Mutating a minibinder against a chorismate mutase domain-containing protein

The target is a chorismate mutase domain-containing protein, possibly just one domain of it.

Target sequence: MPEPKDSIGRQQQIRQEDSAAIDQQIARLEEDIRRLKIDFDIYFNGGSKRAPHEARGRVEAQIKKLSDNRSLNYAQRYLLTSIISRYHSYRELWRRIMKERNEPFF

Starting binder: SEERRAKRLVQRYSEAVPRMMMRGSPGADELERRGTRAILAARTLEELAEAARAMIKEFAALAEDNGDPELAERVRRLLQ

This is the structural model for those sequences.
């Protein structure tokens, strides 16, 4: 077939585009975690009426989606693992504060 | 091993970020964004380790430039 070189080149381009999309998802997750921490700090200081659990749910969905991805390269895998570990540290802190305030934390 | 070293350095880099943010260090958000790009650009385990190491040094330098040498020293200790 006249397209075996084009097929190989196209598969490489698709993998590069997929990798760039994963990079963007990791950067977005990192930014969303940063924003979520700020939103919880605002809530605990009385600056908002509701704890930002909807945003927390979206962050956790992003984490699950990326954790289930089997195509991460070394840099993506190790950075993601570190981001997830940092998120769980924040989540544990928020859980403890909510418990001290007699507020549910799902 | 080379993999263990790279993984540890990325983890240590990620520990630097909350230290900088909790201190309110000016420029830490922008440096984190730059660090994410540098780490994600790495093509080998050696490049990954060096990118993480370089970014920890950058965070320490930022703390020094902001007049916080105690934070700078704490961040530098993440290298060893």

All structures and binding effects described here are computed, so however plausible they seem, they remain unmeasured predictions.

1. What do V10W and S14V do in the binder's first helix? The mutant ranks far worse than the starting design. V10 rests against target Y78 and L79, while S14 touches target S82 and hydrogen bonds to R86. The mutant has no reliable placement, perhaps because tryptophan crowds the interface, valine lacks serine's hydroxyl, or both.

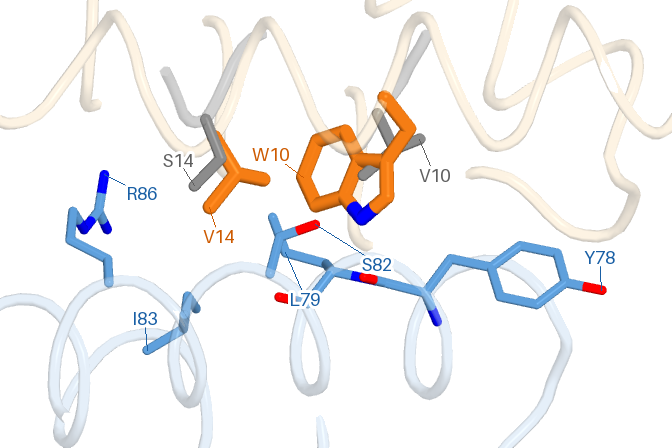
V10W and S14V overlaid on the earlier pose, with old side chains gray, new ones orange, and target Y78, L79, S82, I83 and R86 blue. The close-ups each come from a single predicted structure, whose polar contacts are dashed; a bond that most other predictions lack is treated as absent in the text.

2. How does K7Q, in the same helix, fare? It is favored by the calculation and becomes the incumbent. Lysine and glutamine both lie against target Y78, so the contacts do not explain the gain. Removing a positive charge may help beside an arginine-rich target.

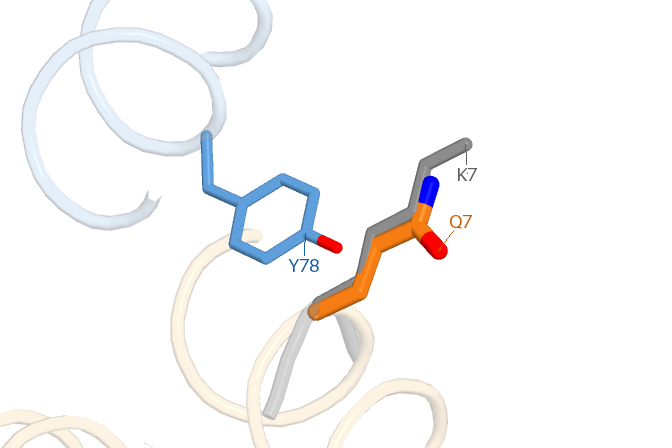
K7Q beside target Y78.

3. Does V17Q, farther along helix 1, help? It is computed to be strongly unfavorable. Valine leans on target R86, whereas the glutamine mutant cannot be positioned with confidence. Arginine has a hydrocarbon stem beneath its charged tip, which may suit a compact nonpolar neighbor.

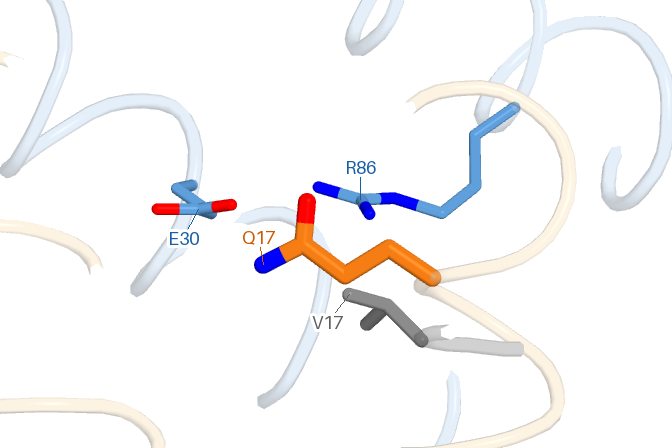
V17Q overlaid on the earlier pose, with target E30 and R86.

4. What about E3W, near the start of helix 1? This mutant is far inferior by the score. Glutamate both touches target Y78 and hydrogen bonds to it, and with tryptophan no dependable complex emerges. An aromatic ring is apparently no substitute for that polar contact.

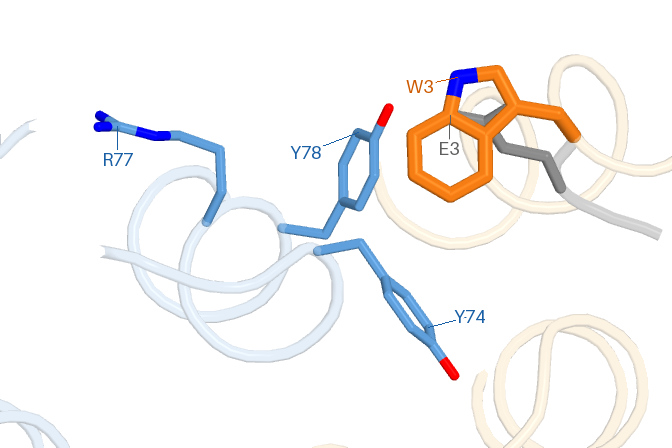
E3W with target Y74, R77 and Y78.

5. How does V17W compare with the incumbent? It ranks worse. Tryptophan keeps valine's contact with target R86 and also reaches R34. However, binder S14 loses its hydrogen bond to the backbone of target S82, and binder P18 leaves target Y90. The large ring seems to gain its contact at its neighbors' expense.

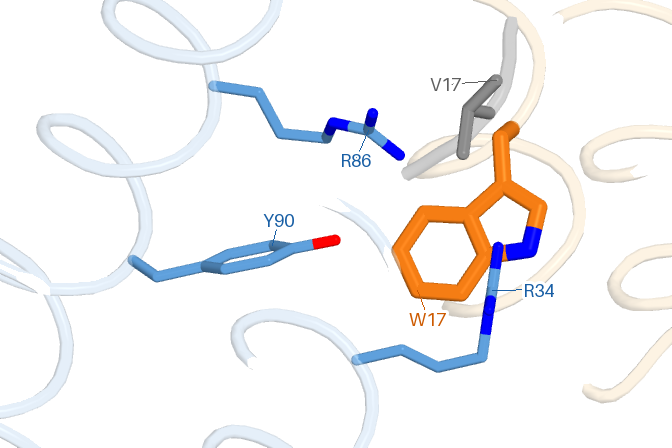
V17W with target R34, R86 and Y90.

6. What happens with V10F alone? The calculation strongly disfavors it. Valine's fit against target Y78 and L79 gives way to an uncertain binding arrangement. Both side chains are hydrophobic, so size or shape is the likely problem.

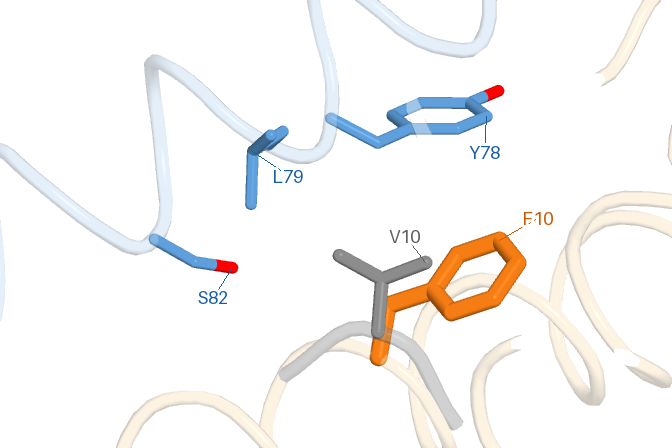
V10F overlaid on the earlier pose, with target Y78, L79 and S82.

7. And V10L together with L48I in helix 3? The pair ranks far worse. In the incumbent, V10 meets target Y78 and L79, and L48 meets target Y74, A75 and Y78. These conservative swaps leave no trustworthy pose, suggesting that the patch is sensitive to shape, though neither mutation can be singled out.

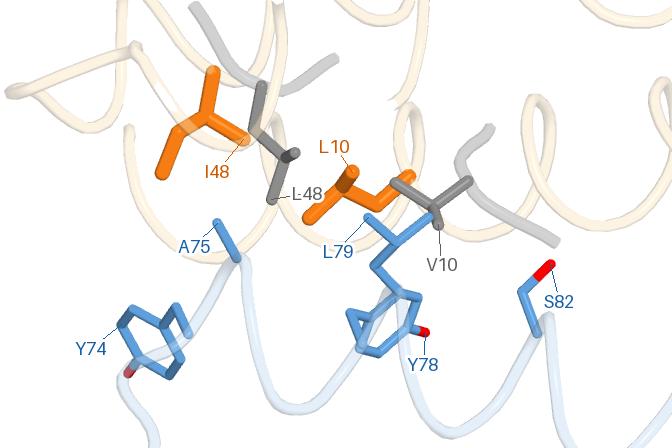
V10L and L48I with target Y74, A75, Y78, L79 and S82.

8. What comes of S14A, R33M and L48I, one in each helix? The combination is computed to be highly unfavorable. The binder shifts, and A14 touches target Y78 where serine had bonded to the S82 backbone. M33 lies against target E30 and R34, shedding arginine's likely repulsion with R34 but also its salt bridge to E31. I48 has no lasting contact. Binder Q11, Y13 and M21 gain contacts, but binder E3 lets go of target Y78 and binder P18 of target R86.

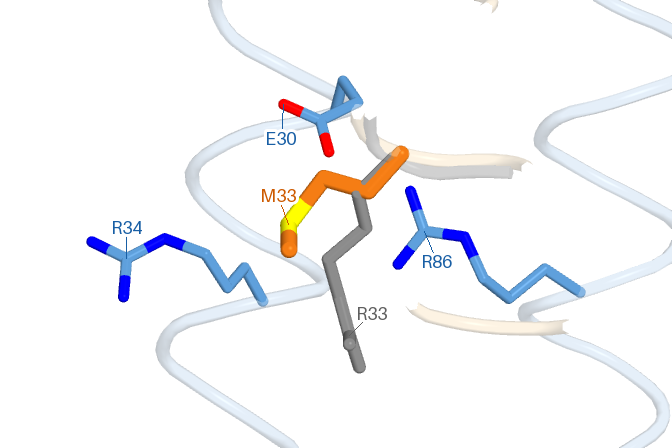
R33M with target E30, R34 and R86, the old binder overlaid on the new pose.

9. Is V17Y with L48M an improvement? By the score it is greatly inferior. The original residues touch target R86 and the patch around Y78, respectively, and the mutant has no convincing placement. Tyrosine's bulk could be responsible, as could methionine's longer, more flexible chain.

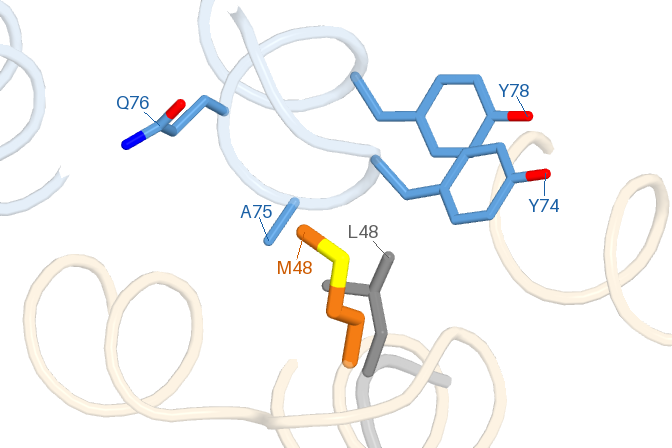
L48M overlaid on the earlier pose, with target Y74, A75, Q76 and Y78.

10. How do V10S, V17R and M22L, all in helix 1, perform? They are heavily disfavored by the calculation. The old side chains meet target Y78, L79, R86 and K37, but the new pose is too uncertain to read. Serine offers less nonpolar surface, and arginine may repel target R86.

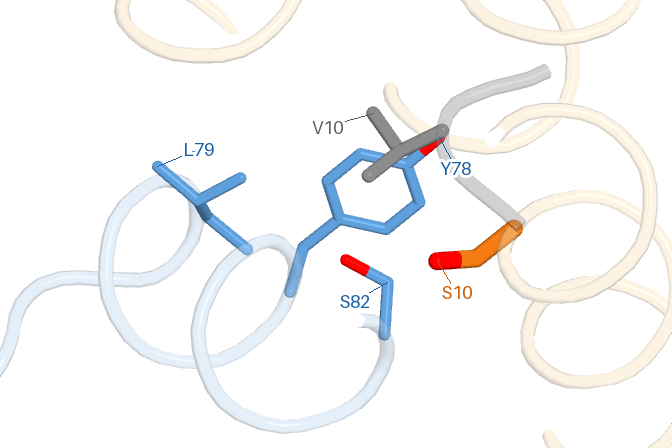
V10S with target Y78, L79 and S82.

11. Where do E3H and Q7I leave the design? It ranks much worse. Both original residues touch target Y78, with E3 supplying a hydrogen bond, and the mutant finds no reliable position. Losing glutamate is a plausible cause, as with E3W, but isoleucine may contribute.

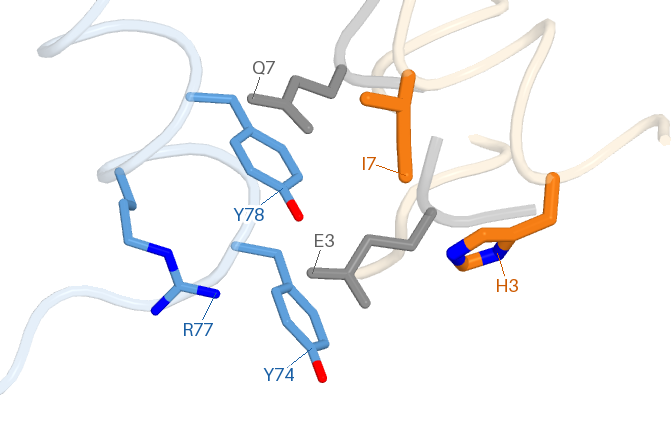
E3H and Q7I overlaid on the earlier pose, with target Y74, R77 and Y78.

12. What follows from V10P with L45K in helix 3? The result is computed to be very unfavorable. V10's contacts with target Y78 and L79, and L45's with target Y74, give way to an ill-defined complex. Proline tends to disrupt helices, and lysine brings charge to a nonpolar contact, so either could be costly.

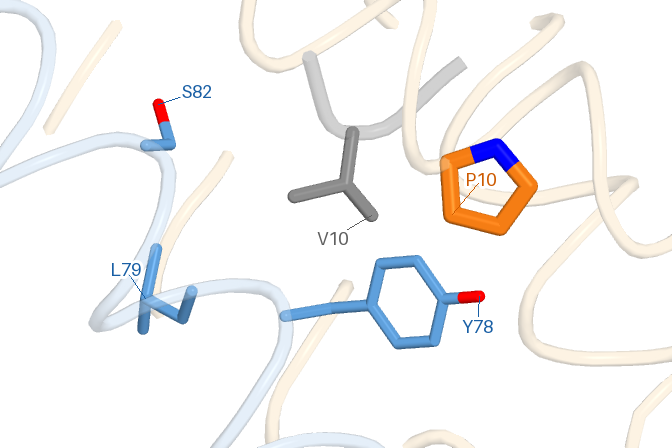
V10P with target Y78, L79 and S82.

13. What if Q11Y in helix 1 accompanies T36R and I39L in helix 2? The mutant is far inferior by the score. Q11 only grazes target S82, but T36 touches target A27 and hydrogen bonds to E30, and I39 rests on target L79. No credible pose remains, possibly because arginine is too long for threonine's place.

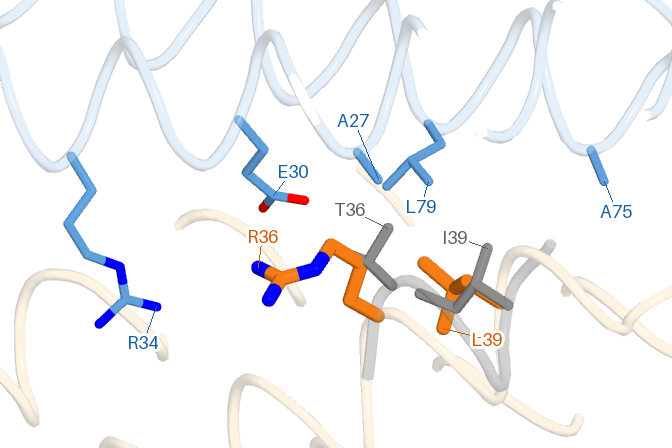
T36R and I39L with target A27, E30, R34, A75 and L79.

14. Does L45I make a difference? It ranks far worse. Isoleucine touches target Y74 just as leucine does, yet binder S14 loses its bond to the target S82 backbone, and binder P18 its contact with target Y90. Altered branching might nudge the whole binder, but the local contact does not explain so large a drop.

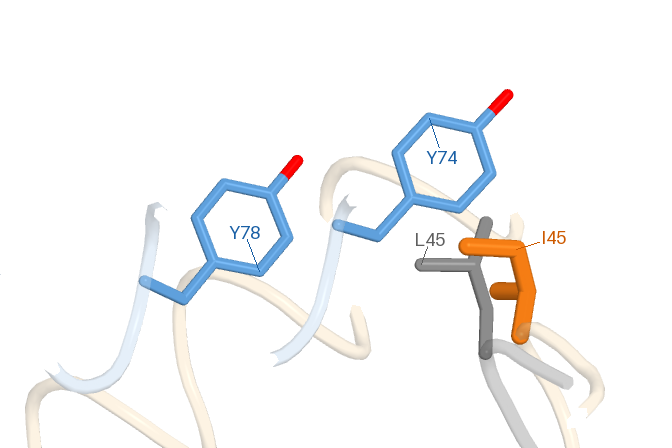
L45I with target Y74 and Y78.

15. How about P18T in helix 1 with S25I in the following loop? The pair is superior by the score and joins K7Q in the incumbent. Proline touches target R86 and Y90, while threonine keeps only R86. Position 25 has no stable target contact before or after, and binder D29 loses its salt bridge to target R34. The contacts leave the gain unexplained, though removing proline may steady the helix.

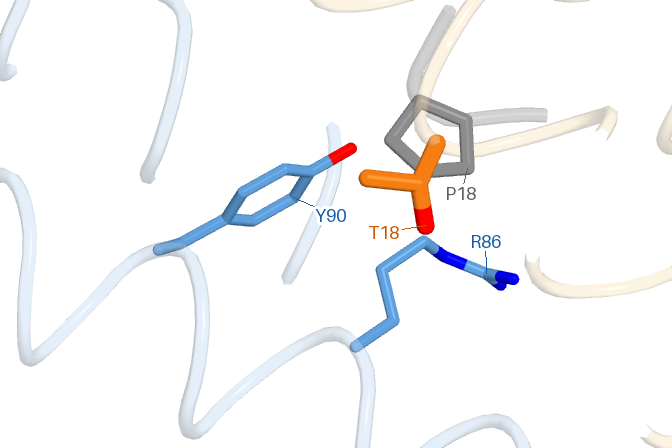
P18T with target R86 and Y90.

16. What does M21W do late in helix 1? It ranks about the same, so the incumbent stays. Methionine only brushes target R34, K37 and Y90, whereas tryptophan settles against target I33, R34 and Y90. Fuller contact need not mean stronger predicted binding.

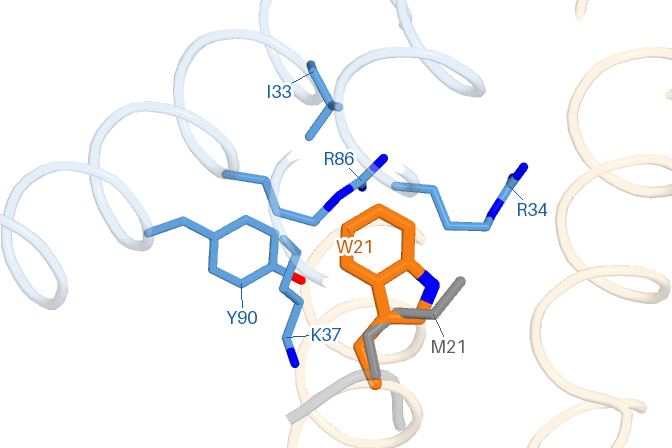
M21W with target I33, R34, K37, R86 and Y90.

17. How are T36K and L40D received in helix 2? The calculation sharply disfavors them. T36 hydrogen bonds to target E30, and L40 nestles against target D23, Q76 and L79. The mutant cannot be placed reliably. Lysine could in principle pair with target E30, but aspartate removes hydrophobic surface and may repel target D23.

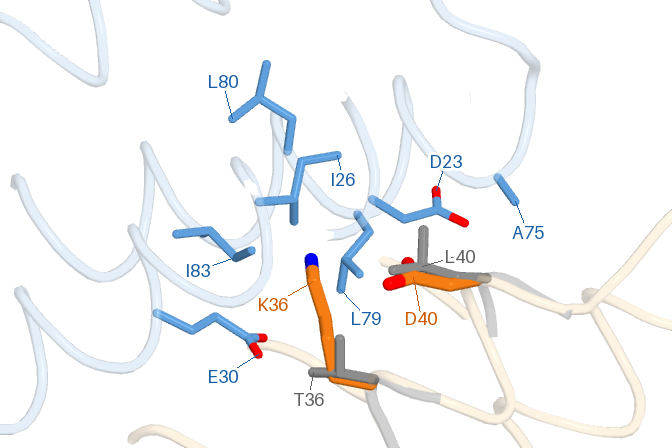
T36K and L40D overlaid on the earlier pose, with target residues including D23, E30 and L79.

18. What is the effect of Y13T in helix 1 with L48S? Together they rank much worse. Y13 scarcely reaches target L79, while L48 sits against target A75 and Y78. With both shortened, the pose becomes uncertain, perhaps through lost packing at the interface or within the binder.

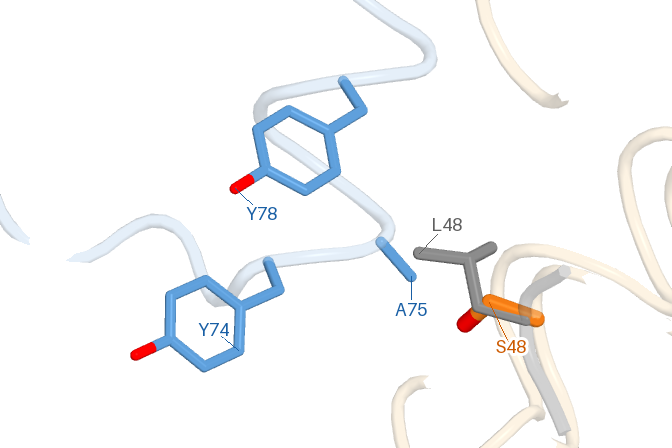
L48S overlaid on the earlier pose, with target Y74, A75 and Y78.

19. What do M21Q and M22F in helix 1 do alongside D29E in helix 2? They are computed to be favorable and are carried forward. Where methionine made glancing contact, Q21 lies along target R34 and K37 and hydrogen bonds to the R34 backbone and Y90. F22 keeps methionine's contact with target Y90 and adds K37 and L93. E29 meets target R34 more fully, though close to the like-charged E31. Binder T18 also gains target Y90, and binder T36 target A27. Both hydrogen bonding and aromatic packing may help, but their shares cannot be separated.

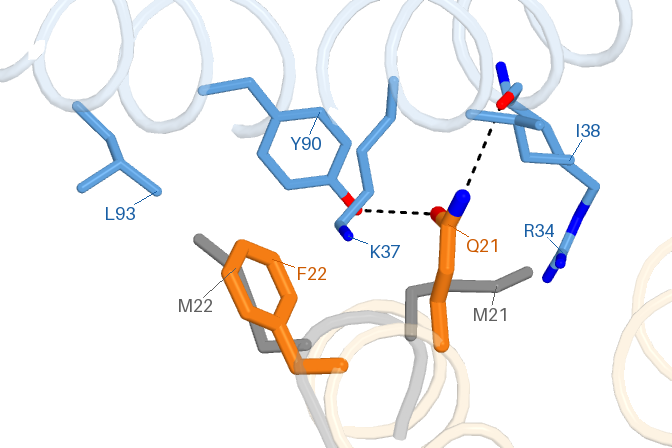
M21Q and M22F with target R34, K37, I38, Y90 and L93.

The best design overall carries K7Q, P18T, M21Q, M22F, S25I and D29E. It ranks far better than the start, and its interface is predicted with confidence.

Final binder: SEERRAQRLVQRYSEAVTRMQFRGIPGAEELERRGTRAILAARTLEELAEAARAMIKEFAALAEDNGDPELAERVRRLLQ

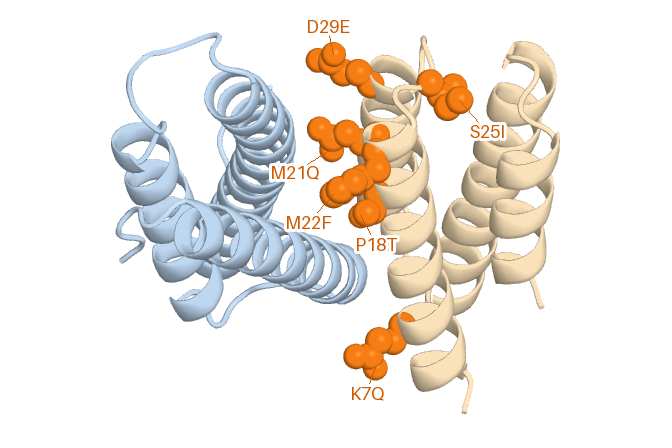
The whole final complex, with the target pale blue, the binder pale orange and the changed side chains as orange spheres.

The predictions favor a closely fitted set of aliphatic side chains over target Y74, A75, Y78 and L79, supplied by binder V10, I39, L40, L45 and L48. Single mutations support valine at 10 and leucine at 45, while evidence for the others comes from combinations. Beside target Y78, the preferred binder residues are polar: a hydrogen-bonding glutamate at 3 and a neutral glutamine at 7.

Across the more polar middle, the favored binder keeps small hydroxyl residues, with S14 bonding to target S82 and R86, and T36 to target E30. Compact V17 rests on target R86. Binder E32, never varied, forms salt bridges with target R34 and R86, and binder R33 with target E31. Toward target K37, Y90 and L93, the predictions favor threonine at 18, a hydrogen-bonding amide at 21 and an aromatic ring at 22, though each arrives with other mutations.

By the same predictions, the changes to avoid are large rings at binder positions 3, 10 and 17, glutamine at 17, and probably new charges at the nonpolar contacts of 40 and 45. Near target Y74, even exchanging the binder's leucine for isoleucine can carry a large computed cost.